# Editing a minibinder against Rhizobium RepC

The binder covers a surface of the replication initiation protein RepC, from Rhizobium, formed by several helices and their adjoining loops, where hydrophobic side chains lie among charged and polar ones. All structures and binding changes described here are predicted by a computational model, and none is measured.

Target sequence, which may be a single domain of RepC: SLNAGDLGTACPDAMEFIGDVRSDRDLIMGVSRMRGAFGVSASGWEEATREIGALCASATLVYVVQMQTRPAPGSDPIKNAGGYFRAMVRLIKAGQVDLPREIFKMKTVHL

Starting binder, 88 residues: NEEVLKATNRLRNRALQVLASGRAFRSFLFLLGEIDDLVLVYGDIRKARRVISEAEPYAKEFTKKLKPEDRKAVLEDFEKVREALERA

Folding the sequences together gives this model.
């Protein structure tokens, strides 16, 4: 399950960039406001929210930014967050990435 | 303008990698995104130049807490964005 609480634990660095988030609505609004700062165009954001929904798109971008900022052990650094974000959205839509599972893994990295 | 967008992308990636925090850092990132939109969507280079000037005090503020090499790298990449905007 995707929610702001789990993201705060799994992606503390990315959530700090967004600011205070007290609900899933705050998360969506905060990520949408900051998407340009993370290298995601307005059209790319609109497509992502249409394809996988606003909450999932928000969580995806938070995850990508967290991985770019402080990668999980054994991961390659992300050099282009916008491009990686679009690739992740496609994989999530195709059922090739289970985002809740990936976020759960990140929670155990930061405990 | 590809040169500007490449420069802002490099600066963004470096800024995210140095694990900065706080209000100055968030304001800096927001303004950097505004520059990308102004250049890519609106073609408004003059306003983008004003926005990079508005971002400078935030860049200087958030980098004060960084290791000297990180501060230097961020500020160097910041200047490359300014220079690219001047050439645009």
């Amino acid at each position: 399950s995707l929610n702001a609480g789990d993201l705060g634990t799994a992606c503390p660095d990315a959530m700090e960039f967004i600011g205070d988030v007290r609900s899933d609505r705050d998360l969506i609004m905060g990520v949408s406001r900051m998407r340009g700062a993370f290298g995601v165009s307005a059209s790319g954001w609109e497509e992502a929210t249409r394809e996988i929904g606003a909450l999932c798109a928000s969580a995806t971008l938070v995850y990508v930014v967290q991985m770019q900022t402080r990668p999980a052990p054994g991961s390659d650094p992300i050099k282009n967050a916008g491009g990686y974000f679009r690739a992740m959205v496609r994989l999530i839509k195709a059922g090739q990435v289970d985002l809740p599972r990936e976020i759960f893994k990140m929670k155990t990295v930061h405990l | 303008n590809e040169e500007v967008l490449k420069a802002t992308n490099r600066l963004r990636n470096r800024a995210l990698q140095v694990l900065a925090s706080g209000r100055a850092f968030r304001s800096f990132l927001f303004l950097l995104g505004e520059i990308d939109d102004l250049v890519l969507v609106y073609g408004d280079i003059r306003k983008a130049r004003r926005v990079i000037s508005e971002a400078e005090p935030y860049a200087k503020e958030f980098t004060k807490k960084l290791k000297p090499e990180d501060r230097k790298a961020v500020l160097e990449d910041f200047e490359k964005v300014r220079e690219a905007l001047e050439r645009a």

On the binder's first helix, Arg12 hydrogen-bonds to the backbone of target Ala37 and rests against Phe38 and Gly39. Binder Asn13 hydrogen-bonds to target Gln68 and the Lys79 backbone. In the following loop, binder Leu19 lies against target Asp13 and Thr69. On the second helix, binder Phe25 meets target Phe17, and binder Asp37 forms a salt bridge with target Arg35. Each edit is made to the best design so far, initially this one.

## Gly33Gln

Gly33Gln produces weaker predicted binding. The glycine, on the binder's second helix, just grazes target Gly36 and Ala37, and with glutamine the model cannot place the binder reliably. The two helices probably approach too closely here to admit a long side chain.

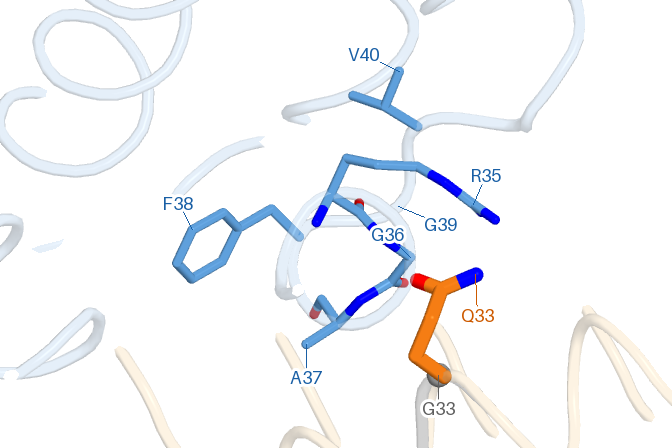
Gly33Gln laid onto the earlier design's pose near target Gly36 and Ala37, with the old side chain gray, the new one orange and target residues blue. Only one of the repeated predictions is pictured each time, with dashes for its possible hydrogen bonds; only those that persist from model to model count as bonds in the text.

## Gln17Arg

The binder is next changed by Gln17Arg, with no net effect on predicted binding. Gln17, on the first helix, hydrogen-bonds to the backbone of target Gln68, whereas arginine only brushes Gln68 and Thr69. The hydrogen bond therefore appears dispensable, and glutamine stays.

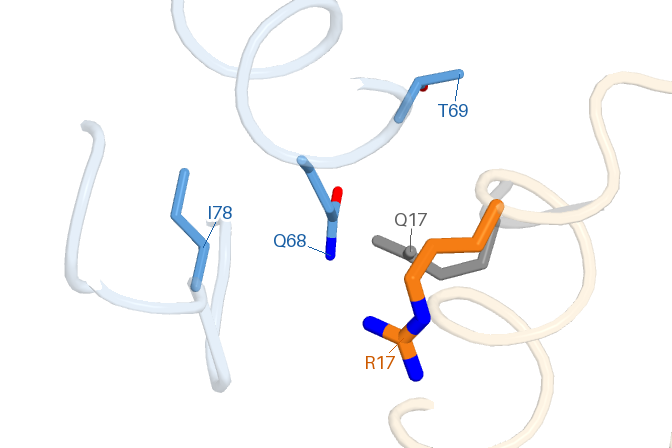
Gln17Arg beside target Gln68, Thr69 and Ile78.

## Leu16Lys

The Leu16Lys variant is predicted to engage the target less strongly than the best design so far. Leu16, on the first helix, packs against target Phe17, while the lysine variant has no dependable docking position. A likely reason is that a charged amine gives up its water in this hydrophobic environment and finds no partner.

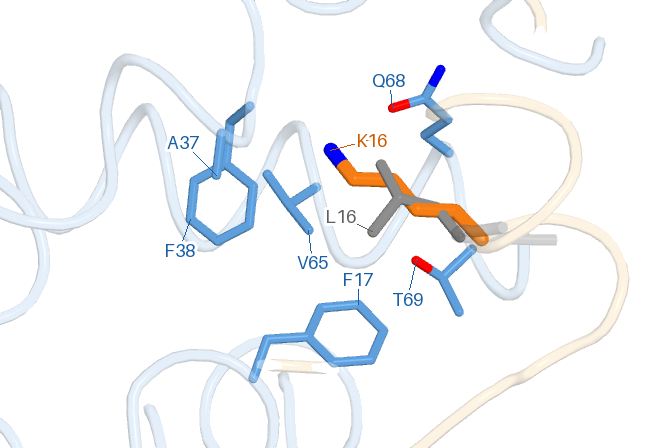
Leu16Lys laid onto the earlier design's pose, near target Phe17, Phe38 and Val65.

## Arg26Thr

With Arg26Thr, predicted affinity is neither raised nor lowered. Arg26, on the second helix, makes only glancing contact with target Glu16, Phe17 and Met34, and threonine makes no lasting contact at all. Arginine seems to contribute little in this design, but the edit brings no gain and is not kept.

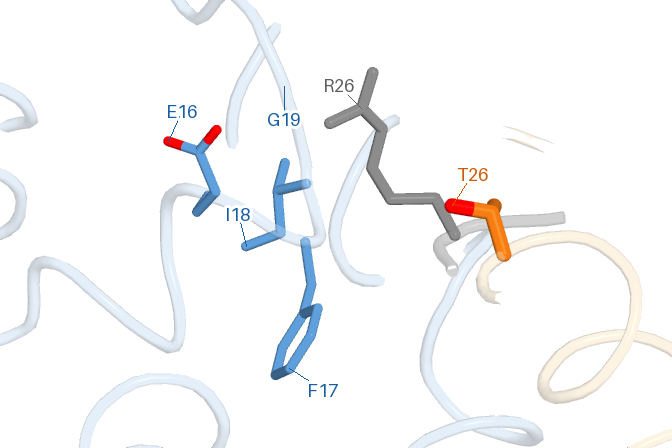
Arg26Thr near target Glu16 and Phe17.

## Leu16Val

Computed binding places Leu16Val level with the best design so far. Valine preserves the packing on target Phe17 and also meets Thr69. Taken with the lysine result, this suggests that hydrophobic character matters more than exact size here. Leucine remains.

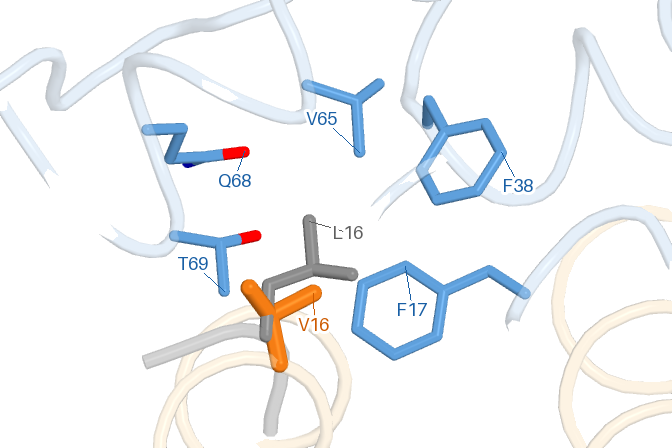
Leu16Val among target Phe17, Phe38, Val65 and Thr69.

## Thr8Val

The modeled complex suggests that Thr8Val does not change binding. Neither side chain at this first-helix position holds a contact with the target, so exchanging a hydroxyl for a methyl group has little to act on. Threonine is retained.

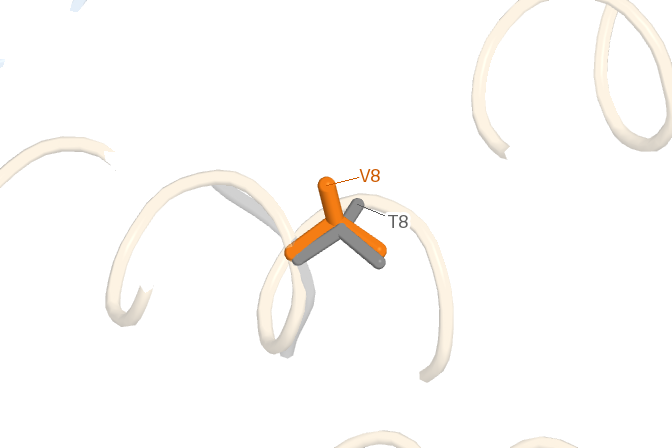
Thr8Val, with no target residue close enough to be drawn.

## Arg26Phe

What Arg26Phe produces is weaker predicted binding. In place of arginine's light contacts with target Glu16, Phe17 and Met34, the model finds no trustworthy arrangement of the complex. Since threonine is tolerated, the difficulty may be the rigid bulk of the ring rather than the missing charge.

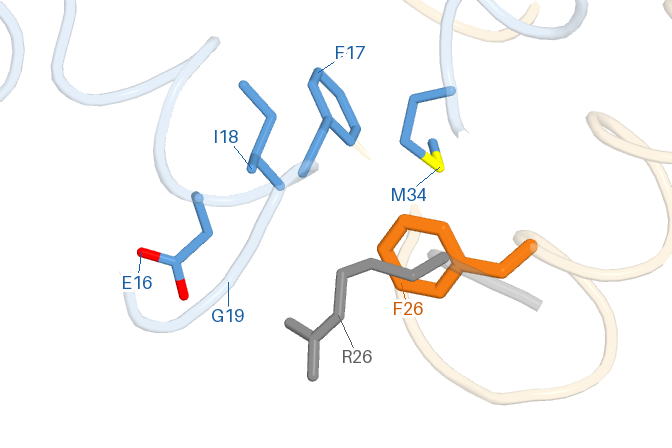
Arg26Phe near target Glu16, Phe17 and Met34.

## Arg26Asp

Arg26Asp changes the same position, and predicted binding is impaired. The binder's placement again becomes uncertain. Aspartate is about the size of threonine, but it would bring a negative charge near target Glu16, making repulsion a plausible cause.

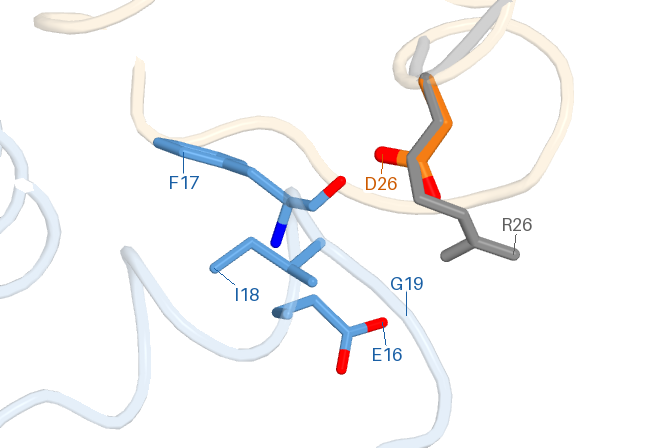
Arg26Asp laid onto the earlier design's pose, near target Glu16 and Phe17.

## Leu29Ile

The Leu29Ile variant is expected to bind less strongly than the best design so far. Leu29, on the second helix, lightly touches target Met34 and Ala37, and isoleucine leaves the docking unresolved. The two residues are equal in size and similarly hydrophobic, which points to shape: isoleucine branches next to the backbone and may fit less well.

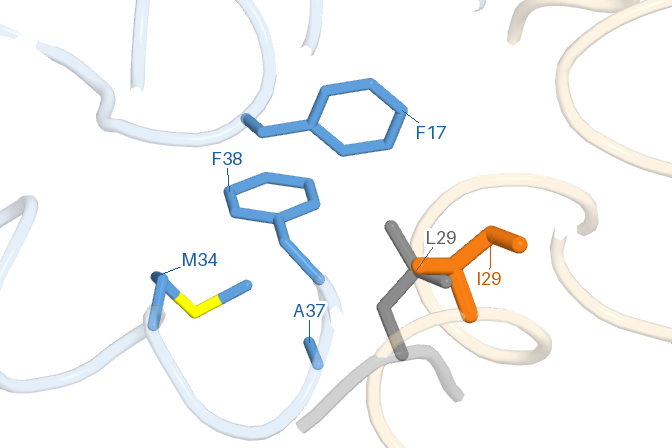
Leu29Ile facing target Phe17, Met34, Ala37 and Phe38.

## Leu29Phe

With Leu29Phe, predicted affinity is lowered. Leucine's light contact with target Met34 and Ala37 again gives way to a complex that cannot be modeled with confidence. The site seems to accept neither a larger ring nor altered branching, and the starting design remains the best so far.

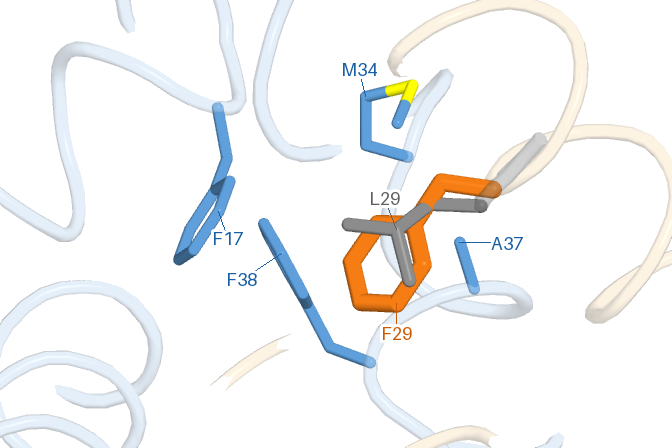
Leu29Phe facing target Phe17, Met34, Ala37 and Phe38.

## Leu40Glu

Computed binding places Leu40Glu far above the best design so far. Leu40, on the second helix, has no persistent target contact, and glutamate only skims target Ser41. Elsewhere, binder Gln17 loses its hydrogen bond to the Gln68 backbone. These contacts do not explain so large a gain, although a charged side chain may suit a water-exposed rim better than leucine. The edit is carried forward.

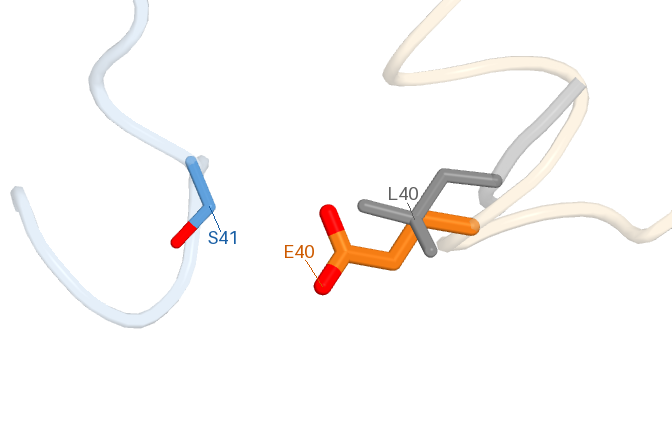
Leu40Glu beside target Ser41.

## Gly33Arg

The modeled complex suggests that Gly33Arg greatly loosens binding. Glycine sits lightly against target Gly36 and Ala37, while arginine, like glutamine, leaves the binder without a reliable position. Both results fit a gap too narrow for a long side chain, so glycine stays.

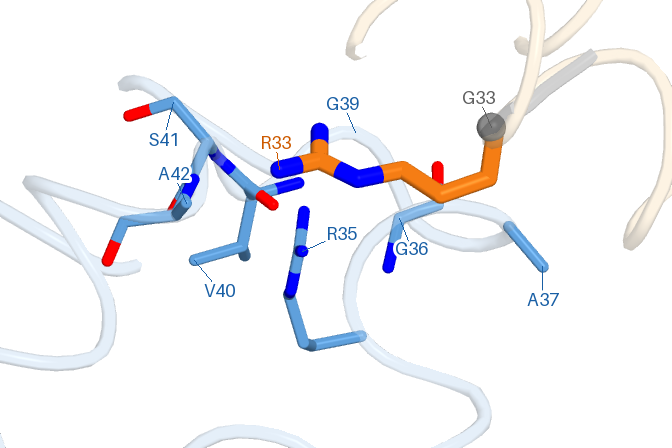
Gly33Arg laid onto the earlier design's pose, near target Gly36, Ala37 and Gly39.

## Gln17Asn

Gln17Asn produces tighter predicted binding. Glutamine by now only brushes target Gln68 and Ile78, and asparagine does the same, so the contacts leave the gain unexplained. The shorter amide may simply be easier to accommodate, although the longer arginine carries no penalty in the starting design. Asn17 joins Glu40 in the best design so far.

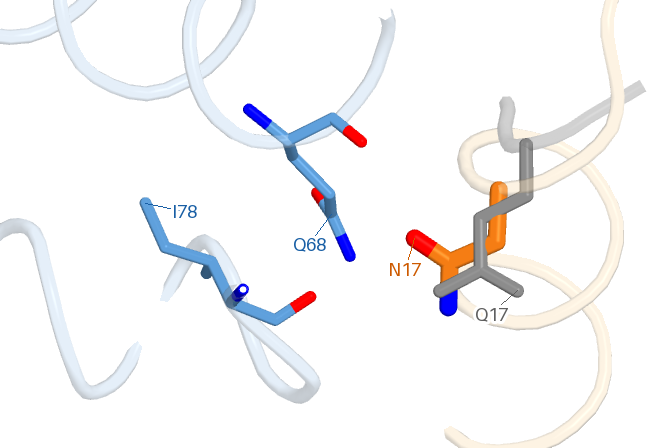
Gln17Asn beside target Gln68 and Ile78.

## Phe30Met

The binder is changed by Phe30Met, and predicted binding is enhanced. Phe30, on the second helix, grazes target Arg33, Met34 and Ala37, whereas methionine packs against Met34. Binder Leu16 now meets target Phe38, and binder Arg26 packs against target Glu16 and forms a salt bridge with it. Meanwhile, binder Asn13 loses its contacts with target Gln68 and Lys79.

The flexible methionine may let the second helix settle more snugly than the rigid ring does, outweighing the lost hydrogen bonds. The edit is carried forward.

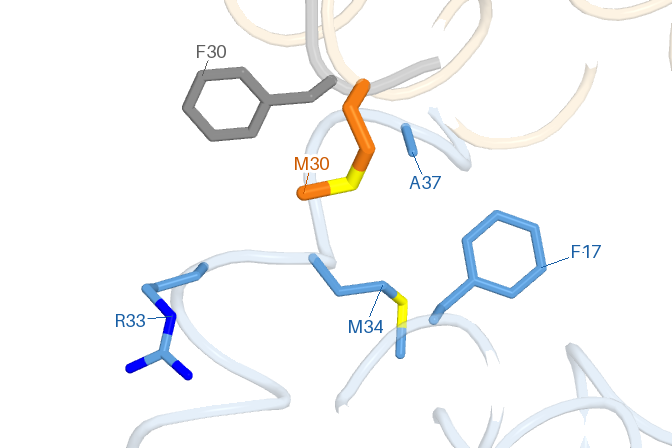
Phe30Met near target Arg33, Met34 and Ala37.

## Arg26Lys

The Arg26Lys variant is predicted to engage the target less strongly than the best design so far. Arginine now lies against target Glu16 and Phe17 and pairs with the Glu16 charge. Lysine instead hydrogen-bonds to the Phe17 backbone and packs on Met34. Binder Asn9 and Asn13 gain hydrogen bonds to target Asn80, Gln68 and Lys79, but binder Leu16 leaves target Phe38.

Positive charge alone appears insufficient. Arginine's broad guanidinium group may be what sustains the salt bridge, which is not yet present in the design that tolerates threonine. Arginine stays.

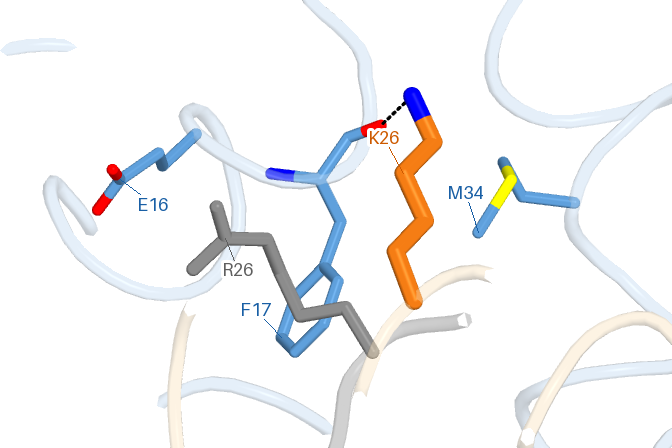
Arg26Lys near target Glu16, Phe17 and Met34.

## Ser21Lys

With Ser21Lys, predicted affinity is lowered. Ser21, in the loop between the binder's first two helices, has no stable target contact. Lysine forms a salt bridge with target Glu16, but binder Arg26 loses both its bridge and its packing there. Binder Asn13 gains contacts with target Gln68, Lys79 and Ala81. The lysine seems to compete with Arg26 for the same carboxylate, and the edit is dropped.

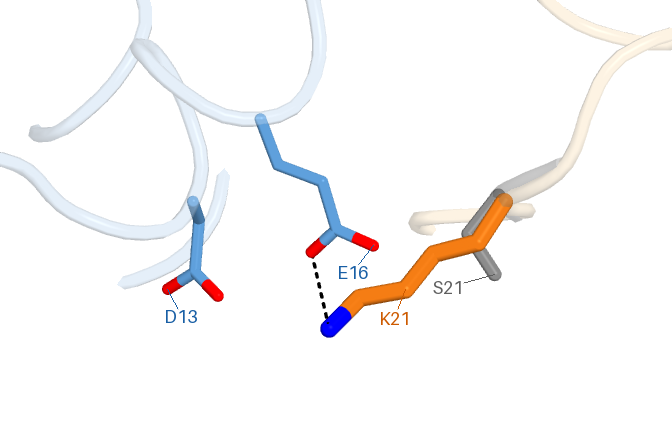
Ser21Lys near target Asp13 and Glu16, with the old binder laid onto the new pose.

## Leu66Val

Computed binding places Leu66Val level with the best design so far. The position lies in a binder loop, and neither residue maintains contact with the target. The smaller hydrophobic side chain appears tolerated without benefit, so leucine remains.

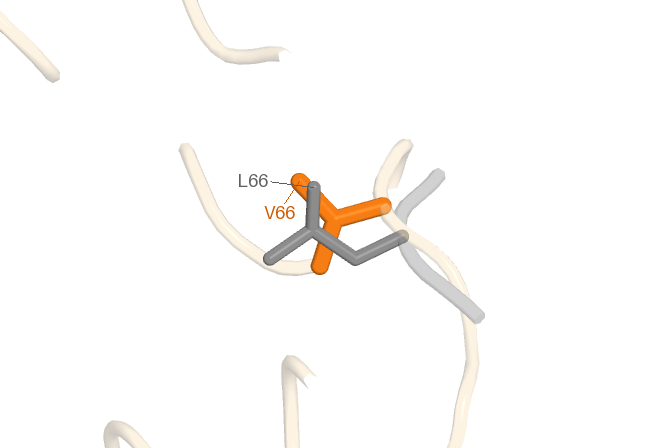
Leu66Val, with no target residue close enough to be drawn.

## Ser27Val

The modeled complex suggests that Ser27Val loosens binding by a large margin. Neither residue at this second-helix position keeps a target contact. However, binder Arg26 loses its hold on target Glu16 and binder Leu16 leaves target Phe38, while binder Asn13 returns to target Gln68 and Lys79. The effect is presumably indirect: the branched valine may disturb the helix or its packing, reversing the shift seen with Met30. Serine stays.

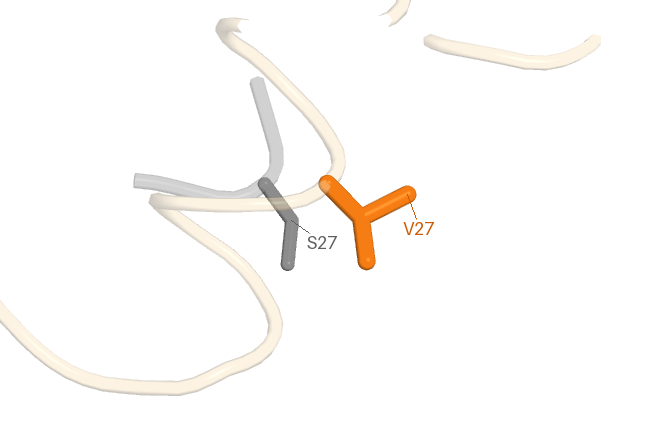
Ser27Val, with no target residue close enough to be drawn.

## Arg14Ala

What Arg14Ala produces is essentially unaltered predicted binding. Neither arginine nor alanine at this first-helix position engages the target steadily, which is consistent with the charge playing little part in recognition. The edit is not kept.

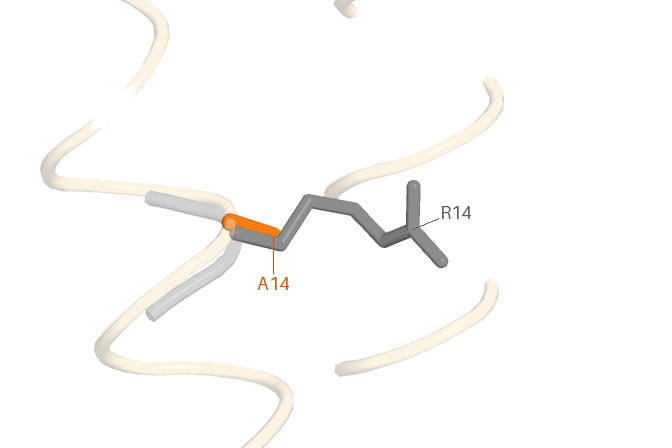
Arg14Ala, with no target residue close enough to be drawn.

## The resulting design

The best design overall carries Leu40Glu, Gln17Asn and Phe30Met. It is predicted to bind far better than the starting design, and its interface is modeled with confidence.

Final binder sequence: NEEVLKATNRLRNRALNVLASGRAFRSFLMLLGEIDDLVEVYGDIRKARRVISEAEPYAKEFTKKLKPEDRKAVLEDFEKVREALERA

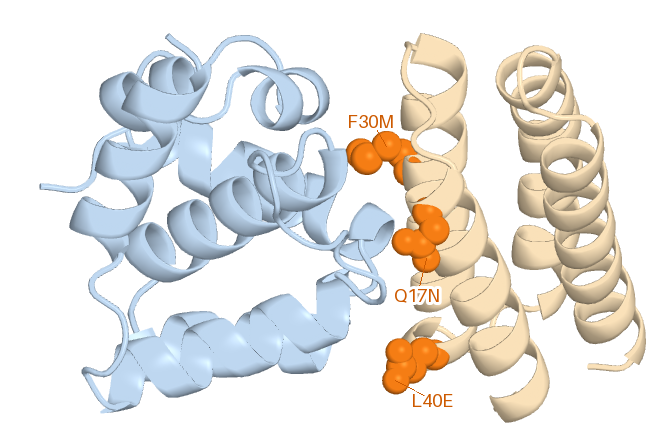
The whole final complex, with the target pale blue, the binder pale orange and the side chains that differ from the start as orange spheres.

## What this target wants from a binder

The predictions favor well-fitted hydrophobic side chains over the patch formed by target Phe17, Met34, Ala37 and Phe38. In the final binder, Leu29 packs on Phe17, Ala37 and Phe38, Met30 on Met34, and Leu16 on Phe38 and Gln68. Position 29 prefers leucine to isoleucine or phenylalanine, and position 30 prefers methionine to phenylalanine. Position 16 accepts valine in the starting design, but not lysine. Glycine is favored at binder position 33, opposite target Gly36 and Ala37.

Around this patch, the predictions favor complementary polar groups. Binder Arg26 pairs with target Glu16, binder Asp37 pairs with target Arg35, and binder Arg12 hydrogen-bonds to the target Ala37 backbone while packing on Phe38 and Gly39. The last two binder residues are never edited, so their importance is inferred from contacts alone. At the rim, the binder does better with glutamate at position 40 and asparagine at 17, for reasons the contacts do not reveal.

The predictions disfavor long side chains at binder position 33, phenylalanine, aspartate or lysine at 26, a competing lysine at 21, and valine at 27. Added hydrogen bonds are no guarantee of improvement: the variants that regain them at binder Asn13 while losing the salt bridge from Arg26 to target Glu16 are all predicted to bind more weakly.